Client: How does a small protein cover a site where oily side chains, which favor burial, lie among charges and backbone groups that need polar partners? That is the problem on this arginase from Bacteroidota.

Target: MKRDINIFEFPLNLGLTKKEHETEPGVRKLPDWLRKFDFHKRIGPQHIFRLEAPEYAMDFDKESGVKNADAIIEYAKKQADLMLKNYDKSTFNIILGGDCSILIGNAVALKKLGNFGLFYLDGHTDFIPPQLSETGGVAGMDLAIVSGIGHEKLTNIDGLKPYFLEENIFCSGNAETDDEEYVSQVISSNIHYYDLDHLRKTDSEKRLRIF

Starting minibinder: MTEEEKERRRENQEAVDQLIKFLKDLSESEDNKAILEYLKENFKDAGEIGDPDAVSQITPGRAIATVNLDSDESLPEEGKLKFKLLLPFPIPDN

Co-folded model of the target and the binder:
């Protein structure tokens, strides 16, 4: 049965460090950029909801060691409230970022809705613990944070830690998956990892089991 | 626009077209066909997925799809556009 579609726009860029010649990371432009390529017209959403991002900053939080921690937490709470207020289980919901720090707000909303796993279609898991991060930016740590790794103010919003159990997280292939640092972090966890080389070498006579 | 800029815009339109198709198929699908087709079209030489346990974990009931840019990409001036897709799915209570 064809479902109505809603779009949520979360153009947050606080999880990234701006490049030398930028005033701010350009990922905030993704929803409007997609609109210029007729994405919204062709998707045909029933509703579009948007939470404006705050002014870009580079505020180091000494407590957590994470840049922009308080602003990201505030945004994640507002994001989750907007999602919960407008959630309709009969619709298909497309969420447009921003950078990957919006996973925190998604995770908080989902934890309040029920028990969820996560399928990650990309080779980069962003699973670097905050202690090993060179930049302190959340966009490299979002998967670690939502699985409960990191400072409590980020991992335990509203007392909901962990937002996802590692055994319910599945990472699927990426054409760029030669990054051994990335792979070693995921392999040492309970996260299910399926690299692209494994997918490409699958015997064509083996059947995909779909229940 | 320069010829390079025109080519970049066409490539970006193709990437957006594939994303739209994937999301529409996913919104209408009861199985993993849309996910498998997206993997095949966006990861050259991808074969059949041979780990049925992985695929069974992403089966029907999914109602949310999140689209981000890869953190290393800038719109539309610095590289090929890549999308990161996050697909939550409900876990049975038992």
């Amino acid at each position: 049965m064809k479902r109505d579609i809603n779009i949520f726009e979360f153009p947050l860029n606080l999880g990234l460090t701006k490049k030398e010649h930028e005033t701010e990371p350009g990922v905030r432009k993704l929803p409007d950029w997609l609109r210029k390529f007729d994405f919204h017209k062709r998707i045909g959403p029933q509703h579009i909801f948007r939470l404006e991002a705050p002014e870009y900053a580079m505020d180091f939080d000494k407590e957590s060691g994470v840049k922009n921690a308080d602003a990201i937490i505030e945004y994640a709470k507002k994001q989750a409230d907007l999602m919960l207020k407008n959630y309709d289980k009969s619709t298909f919901n497309i969420i447009l970022g921003g950078d990957c720090s919006i996973l925190i707000g998604n995770a908080v909303a989902l934890k309040k809705l029920g028990n969820f796993g996560l399928f990650y279609l990309d080779g980069h898991t962003d699973f670097i613990p905050p202690q090993l991060s060179e930049t302190g930016g959340v966009a490299g740590m979002d998967l670690a944070i939502v699985s409960g790794i990191g400072h409590e103010k980020l991992t335990n919003i509203d007392g909901l830690k962990p937002y996802f159990l590692e055994e319910n997280i599945f990472c699927s292939g990426n054409a760029e998956t030669d990054d051994e640092e990335y792979v070693s972090q995921v392999i040492s966890s309970n996260i299910h990892y399926y690299d692209l080389d494994h997918l490409r070498k699958t015997d064509s006579e083996k059947r995909l089991r779909i229940f | 626009m320069t010829e390079e800029e025109k080519e970049r815009r066409r490539e970006n339109q193709e990437a957006v077209d594939q994303l739209i198709k994937f999301l529409k198929d996913l919104s209408e699908s009861e199985d993993n066909k849309a996910i498998l087709e997206y993997l095949k079209e966006n990861f050259k030489d991808a074969g059949e997925i041979g780990d049925p346990d992985a695929v069974s974990q992403i089966t029907p009931g999914r109602a949310i799809a999140t689209v981000n840019l890869d953190s290393d990409e800038s719109l539309p001036e610095e590289g090929k556009l890549k999308f990161k897709l996050l697909l939550p799915f409900p876990i049975p209570d038992n």

Consultant: The starting binder lays its first helix on a hydrophobic patch and pairs its two strands with the target's backbone. Every structure and binding outcome here is a computed prediction, not a measurement. Each trial alters the baseline, meaning the best binder so far.

Client: With aspartate in place of Glu48, in a loop, does the binder hold on as well as before?

Consultant: Yes, just as well, by prediction. The glutamate only grazes target Ser204 and Glu205, and the aspartate grazes target Arg200. Shortening a loosely engaged acid seems to cost nothing, and the baseline stays.

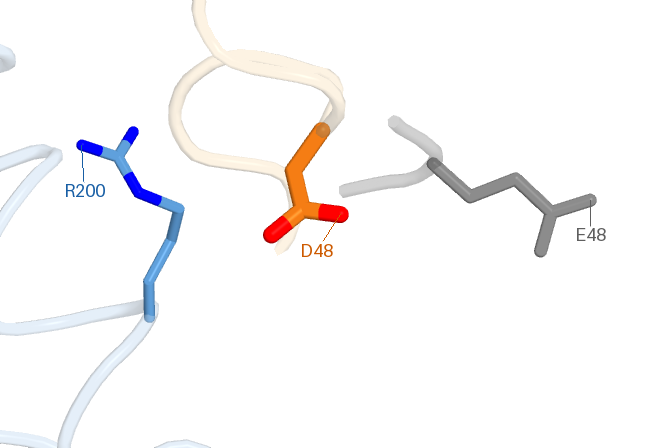
Aspartate in place of Glu48 near target Arg200, with the old side chain gray, the new one orange and target residues blue. The close-ups each come from a single predicted structure, whose polar contacts are dashed; the description keeps to bonds found in a majority of the models.

Client: What does tyrosine in place of Asp70, also in a loop, do to binding?

Consultant: Nothing, in the model. The aspartate sits near a like charge, target Asp122. Tyrosine removes that pairing, packs against target Asp99, Cys100 and Tyr120, and hydrogen-bonds to the last. But the pose shifts and binder Val16, Ile64 and Ala65 lose some packing, perhaps cancelling the gain.

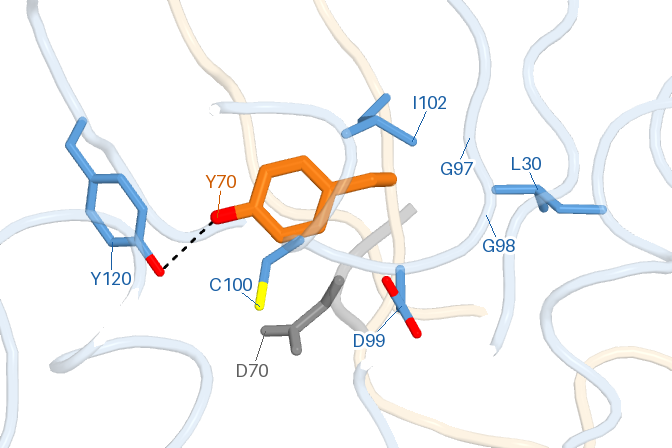
Tyrosine in place of Asp70, with target Asp99, Cys100 and Tyr120.

Client: Evaluate phenylalanine in place of Gln13, in the first helix, with tyrosine in place of Ala54, in the third.

Consultant: The pair probably matches the baseline. Either residue at 13 rests on target Phe37. The tyrosine trades alanine's contact with target Tyr194 for Phe119, Ile210 and Phe211, while binder Asn12 and Phe83 lose packing. The added rings bring no net benefit.

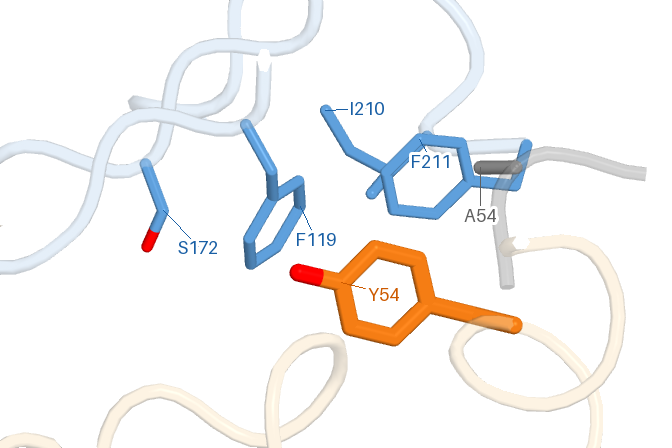
Tyrosine in place of Ala54, with target Phe119, Ile210 and Phe211.

Client: Does the grip survive isoleucine in place of Phe43 and leucine in place of Ser74, both in loops?

Consultant: Yes, it is predicted to be about the same. Isoleucine loses the ring's contact with target Leu196. Leucine settles against target Glu22, Gly26 and Trp33, where serine hardly touched anything. A loss and a gain may be balancing.

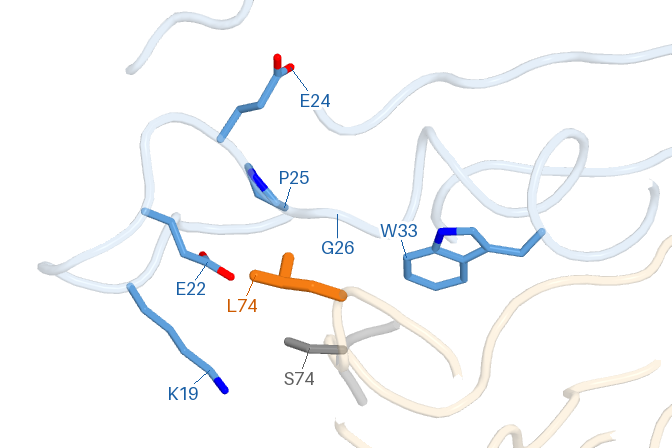
Leucine in place of Ser74, with target Glu22, Gly26 and Trp33.

Client: A verdict on proline in place of Ala34, in the second helix?

Consultant: Improvement, as predicted, so this becomes the baseline. Neither residue touches the target steadily, and contacts don't explain the result. Proline restricts the backbone and might help set the helix's position, but that is conjecture.

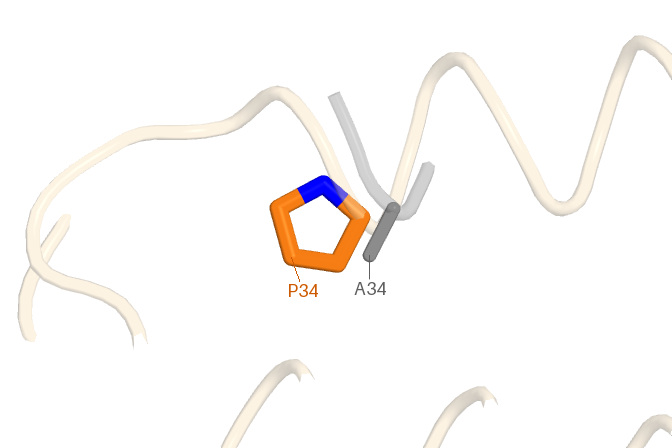
Proline in place of Ala34, with no target residue close enough to draw.

Client: How does phenylalanine in place of Asn12, in the first helix, compare?

Consultant: It probably ties with the baseline. Asparagine lies against target Phe37, and the ring reaches target Trp33 as well. Aromatic neighbors suit phenylalanine, yet the extra packing earns it no place in the baseline.

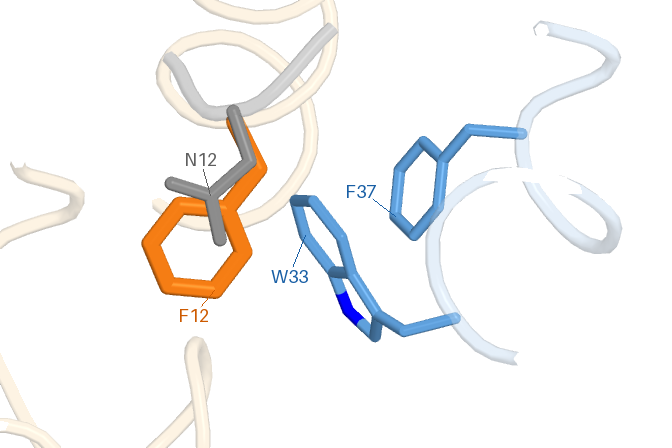
Phenylalanine in place of Asn12, with target Trp33 and Phe37.

Client: Does the binder hold as well with isoleucine in place of Asn68, on the first strand?

Consultant: Yes, equally well in the model. Asparagine hydrogen-bonds to the backbone of target Gly98 and Asp99 and touches Cys100. Isoleucine cannot make those bonds, but packs against target Asp99, Cys100 and Ile102, apparently an even exchange.

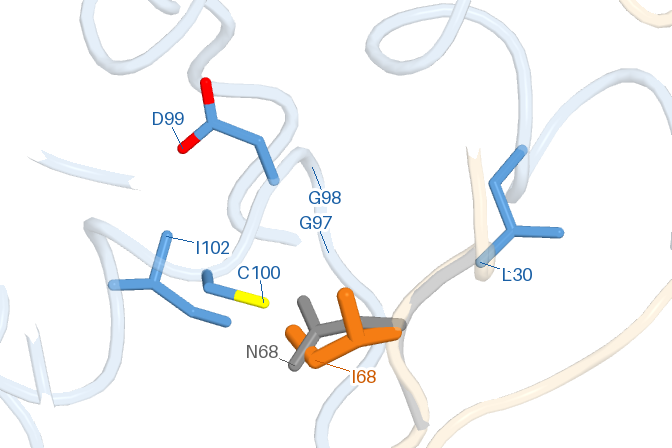
Isoleucine in place of Asn68, with target Gly98, Asp99, Cys100 and Ile102.

Client: The effect of tyrosine in place of Asn42, in the second helix?

Consultant: None is predicted. Asparagine has no lasting partner, whereas tyrosine packs on target Leu121 and hydrogen-bonds to target Asp122. The ring and hydroxyl suit that mixed surface, but new contacts alone don't make a better design. The baseline stays.

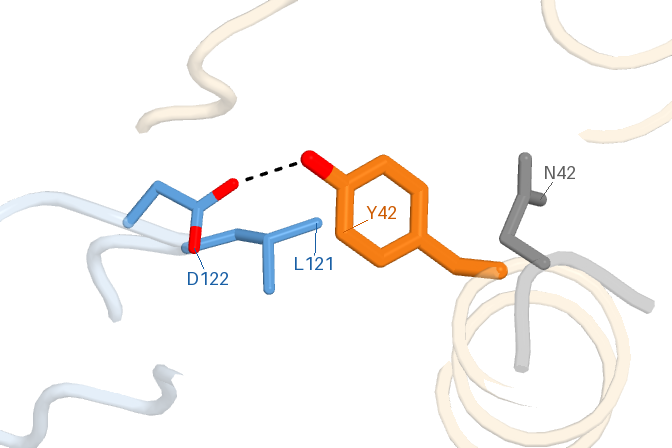
Tyrosine in place of Asn42, with target Leu121 and Asp122.

Client: Evaluate lysine in place of Gly47, in a loop.

Consultant: It probably underperforms the baseline and is dropped. Neither residue makes steady target contact, so the cause is unclear. The loop may need a bend that glycine adopts easily. Binder Arg62 also ends up near target Arg3, a like charge.

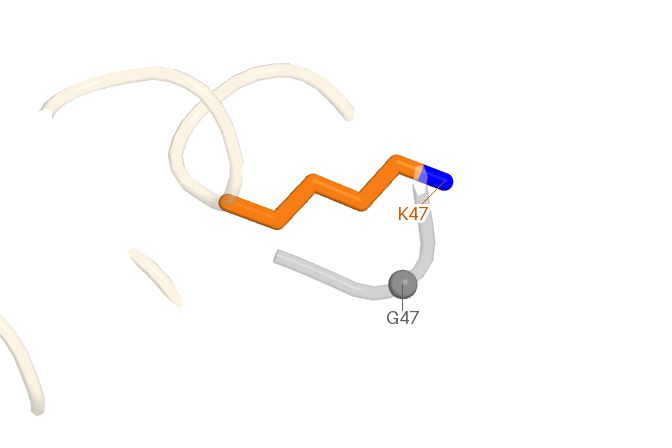
Lysine in place of Gly47, with no target residue close enough to draw.

Client: Take glutamine in place of Ser27, in the first helix, and phenylalanine in place of Ala65, on the first strand. Does it hold as well?

Consultant: No, it is predicted to hold less well. Glutamine keeps serine's packing on target Ile5 and Phe92, hydrogen-bonds to target Arg3 and adds Lys2. Phenylalanine keeps the backbone pairing with target Asn93 and Ile95 but loses alanine's contact with Phe92. The pose shifts, possibly from crowding, though neither swap can be blamed alone.

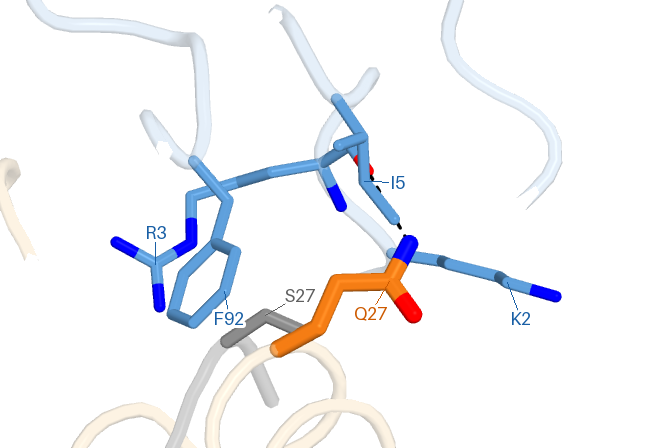
Glutamine in place of Ser27, with target Lys2, Arg3, Ile5 and Phe92.

Client: A verdict on tyrosine in place of Gln13, in the first helix?

Consultant: Decline, by prediction. Tyrosine still packs on target Phe37, but binder Asn12 and Val16 lose their hold on that ring. It may disturb its neighbors' fit. Phenylalanine here tied in an earlier paired trial, so bulk alone is not an established cause.

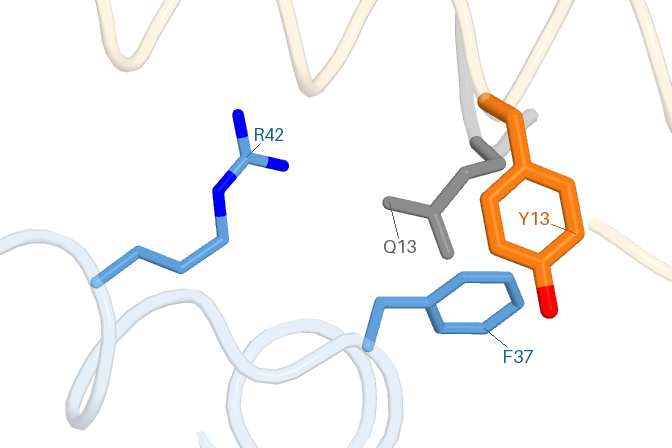
Tyrosine in place of Gln13, with target Phe37 and Arg42.

Client: How do leucine in place of loop residue Phe43 and tryptophan in place of Leu85, on the second strand, compare?

Consultant: Together they probably fall below the baseline. Leucine loses the contact with target Leu196. Tryptophan keeps the backbone pairing and packing with target Leu121, but its larger ring finds no new partner. Binder Val16 and Phe83 also come off target Leu34. The swaps' shares can't be separated.

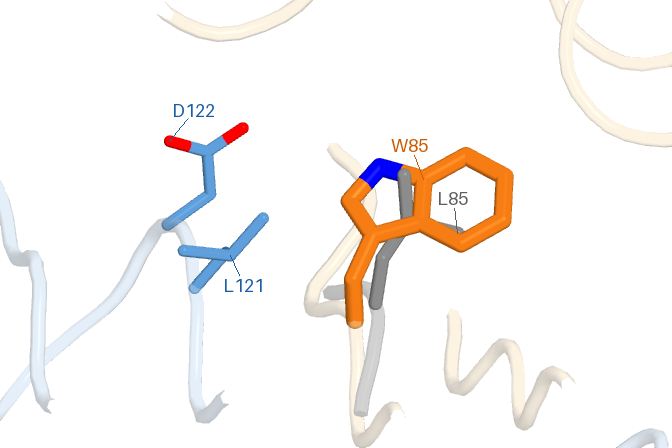
Tryptophan in place of Leu85, with target Leu121 and Asp122.

Client: Does it hold as well with alanine in place of Ser27, in the first helix, and leucine in place of Pro88, on the second strand?

Consultant: Yes, and even better, the model predicts, so both swaps join Pro34 in the baseline. Alanine gives up the hydrogen bond to target Arg3 but stays against Ile5 and Phe92. Proline packs only on target Leu110, while leucine also reaches Asn106, Leu118 and Phe164. Filling that mostly oily pocket is a plausible reason, though neither swap is tested alone.

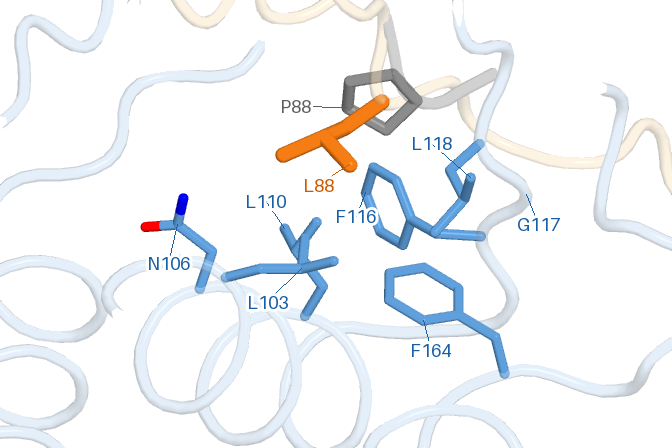
Leucine in place of Pro88, with target Asn106, Leu110, Leu118 and Phe164.

Client: Glutamate in place of Val67, on the first strand, with glutamine in place of Glu77, in a loop?

Consultant: Decline, as modelled. Valine packs on target Leu96 and pairs with the backbone of Ile95 and Gly97. With glutamate all of this goes and the pose shifts. Position 77 only brushes the target either way, so I suspect the charge in an oily spot, though the pair leaves that unproven.

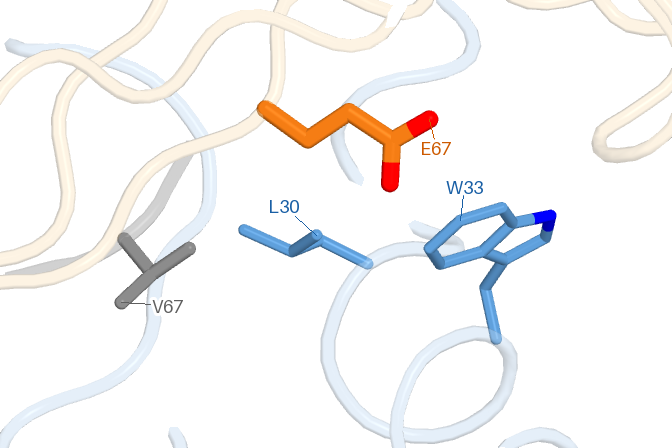
Glutamate in place of Val67, with target Leu30 and Trp33.

Client: Evaluate methionine in place of Phe43, in its loop.

Consultant: It probably equals the baseline, which stays. The ring now packs on target Ser172, Gly173, Leu196 and Leu199, while methionine merely skims Gly173. That packing seems dispensable, in keeping with the earlier tie involving isoleucine.

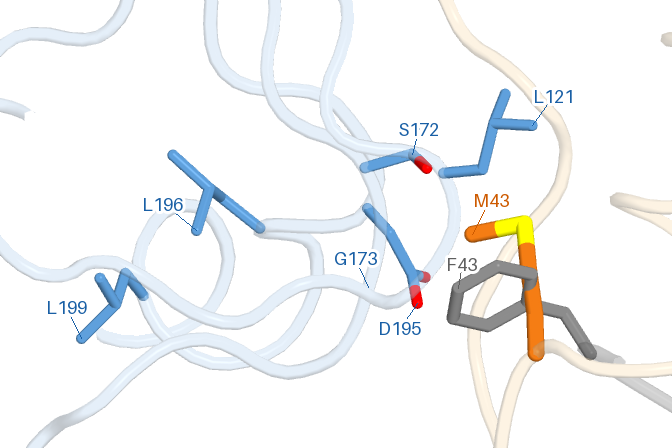
Methionine in place of Phe43, with target Ser172, Gly173, Leu196 and Leu199.

Client: With glutamate in place of Arg62, in a loop, does it hold as well?

Consultant: Yes, the predicted hold is unchanged. An acid might be expected to suit target Arg3, but both side chains only graze it and target Tyr87, and no salt bridge forms.

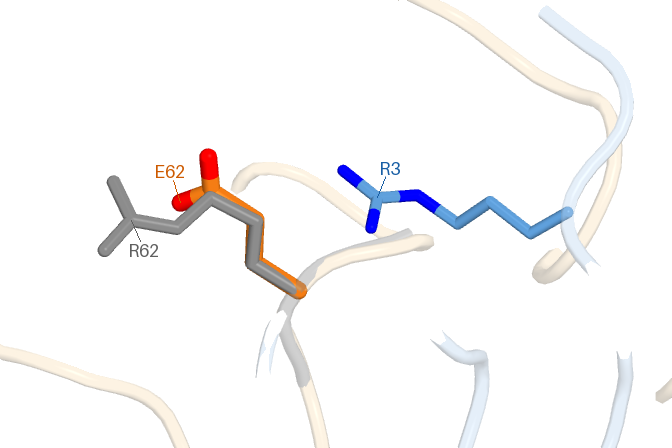
Glutamate in place of Arg62, with target Arg3.

Client: A verdict on leucine in place of Thr66 and phenylalanine in place of Leu87, on the first and second strands?

Consultant: Decline, according to the prediction. Leucine largely loses threonine's packing on target Ile95. Phenylalanine keeps the backbone pairing with target Phe119 but moves its packing from Leu121 to Phe119. Threonine's branching favors strands and may be missed, though either swap could be responsible.

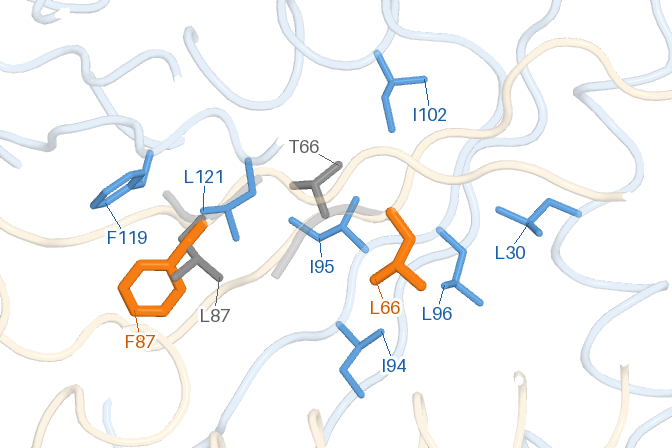
Leucine in place of Thr66 and phenylalanine in place of Leu87, with target Ile95, Phe119 and Leu121.

Client: Which design comes out best?

Consultant: The one carrying Pro34, Ala27 and Leu88. It is predicted to bind better than the start, with a confidently modelled interface.

Its sequence: MTEEEKERRRENQEAVDQLIKFLKDLAESEDNKPILEYLKENFKDAGEIGDPDAVSQITPGRAIATVNLDSDESLPEEGKLKFKLLLLFPIPDN

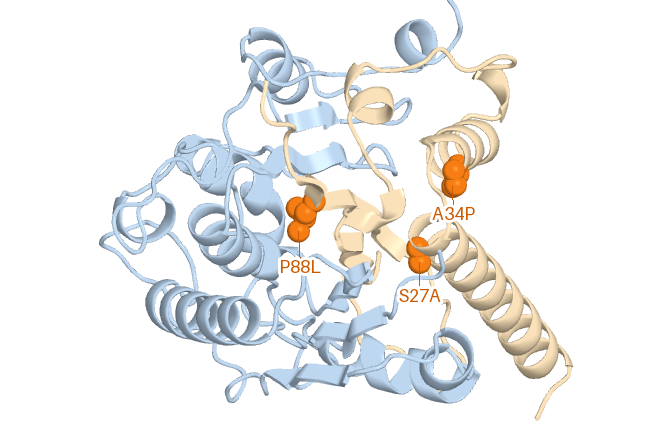
The final complex, with the target pale blue, the binder pale orange and the changed side chains as orange spheres.

Client: So what does this target want from a binder?

Consultant: The predictions favor strand pairing backed by well-fitted hydrophobic side chains. Binder Ala65 and Val67 pair with target Asn93, Ile95 and Gly97. Binder Leu85, Leu87, Phe89 and Ile91 pair with target Leu121, Phe119, Gly117 and Asn115. On the first helix, Val16, Leu19, Ile20 and Leu23 cover the oily patch around target Phe39, while binder Asp17 forms a salt bridge with target Arg42.

They also favor leucine at binder position 88 together with a small residue at 27, proline at 34 and glycine at 47. Positions 12, 43, 62 and 68 appear tolerant. They disfavor tyrosine at 13 and, judging only from paired swaps, a charge at 67 or larger side chains at 65, 66, 85 and 87.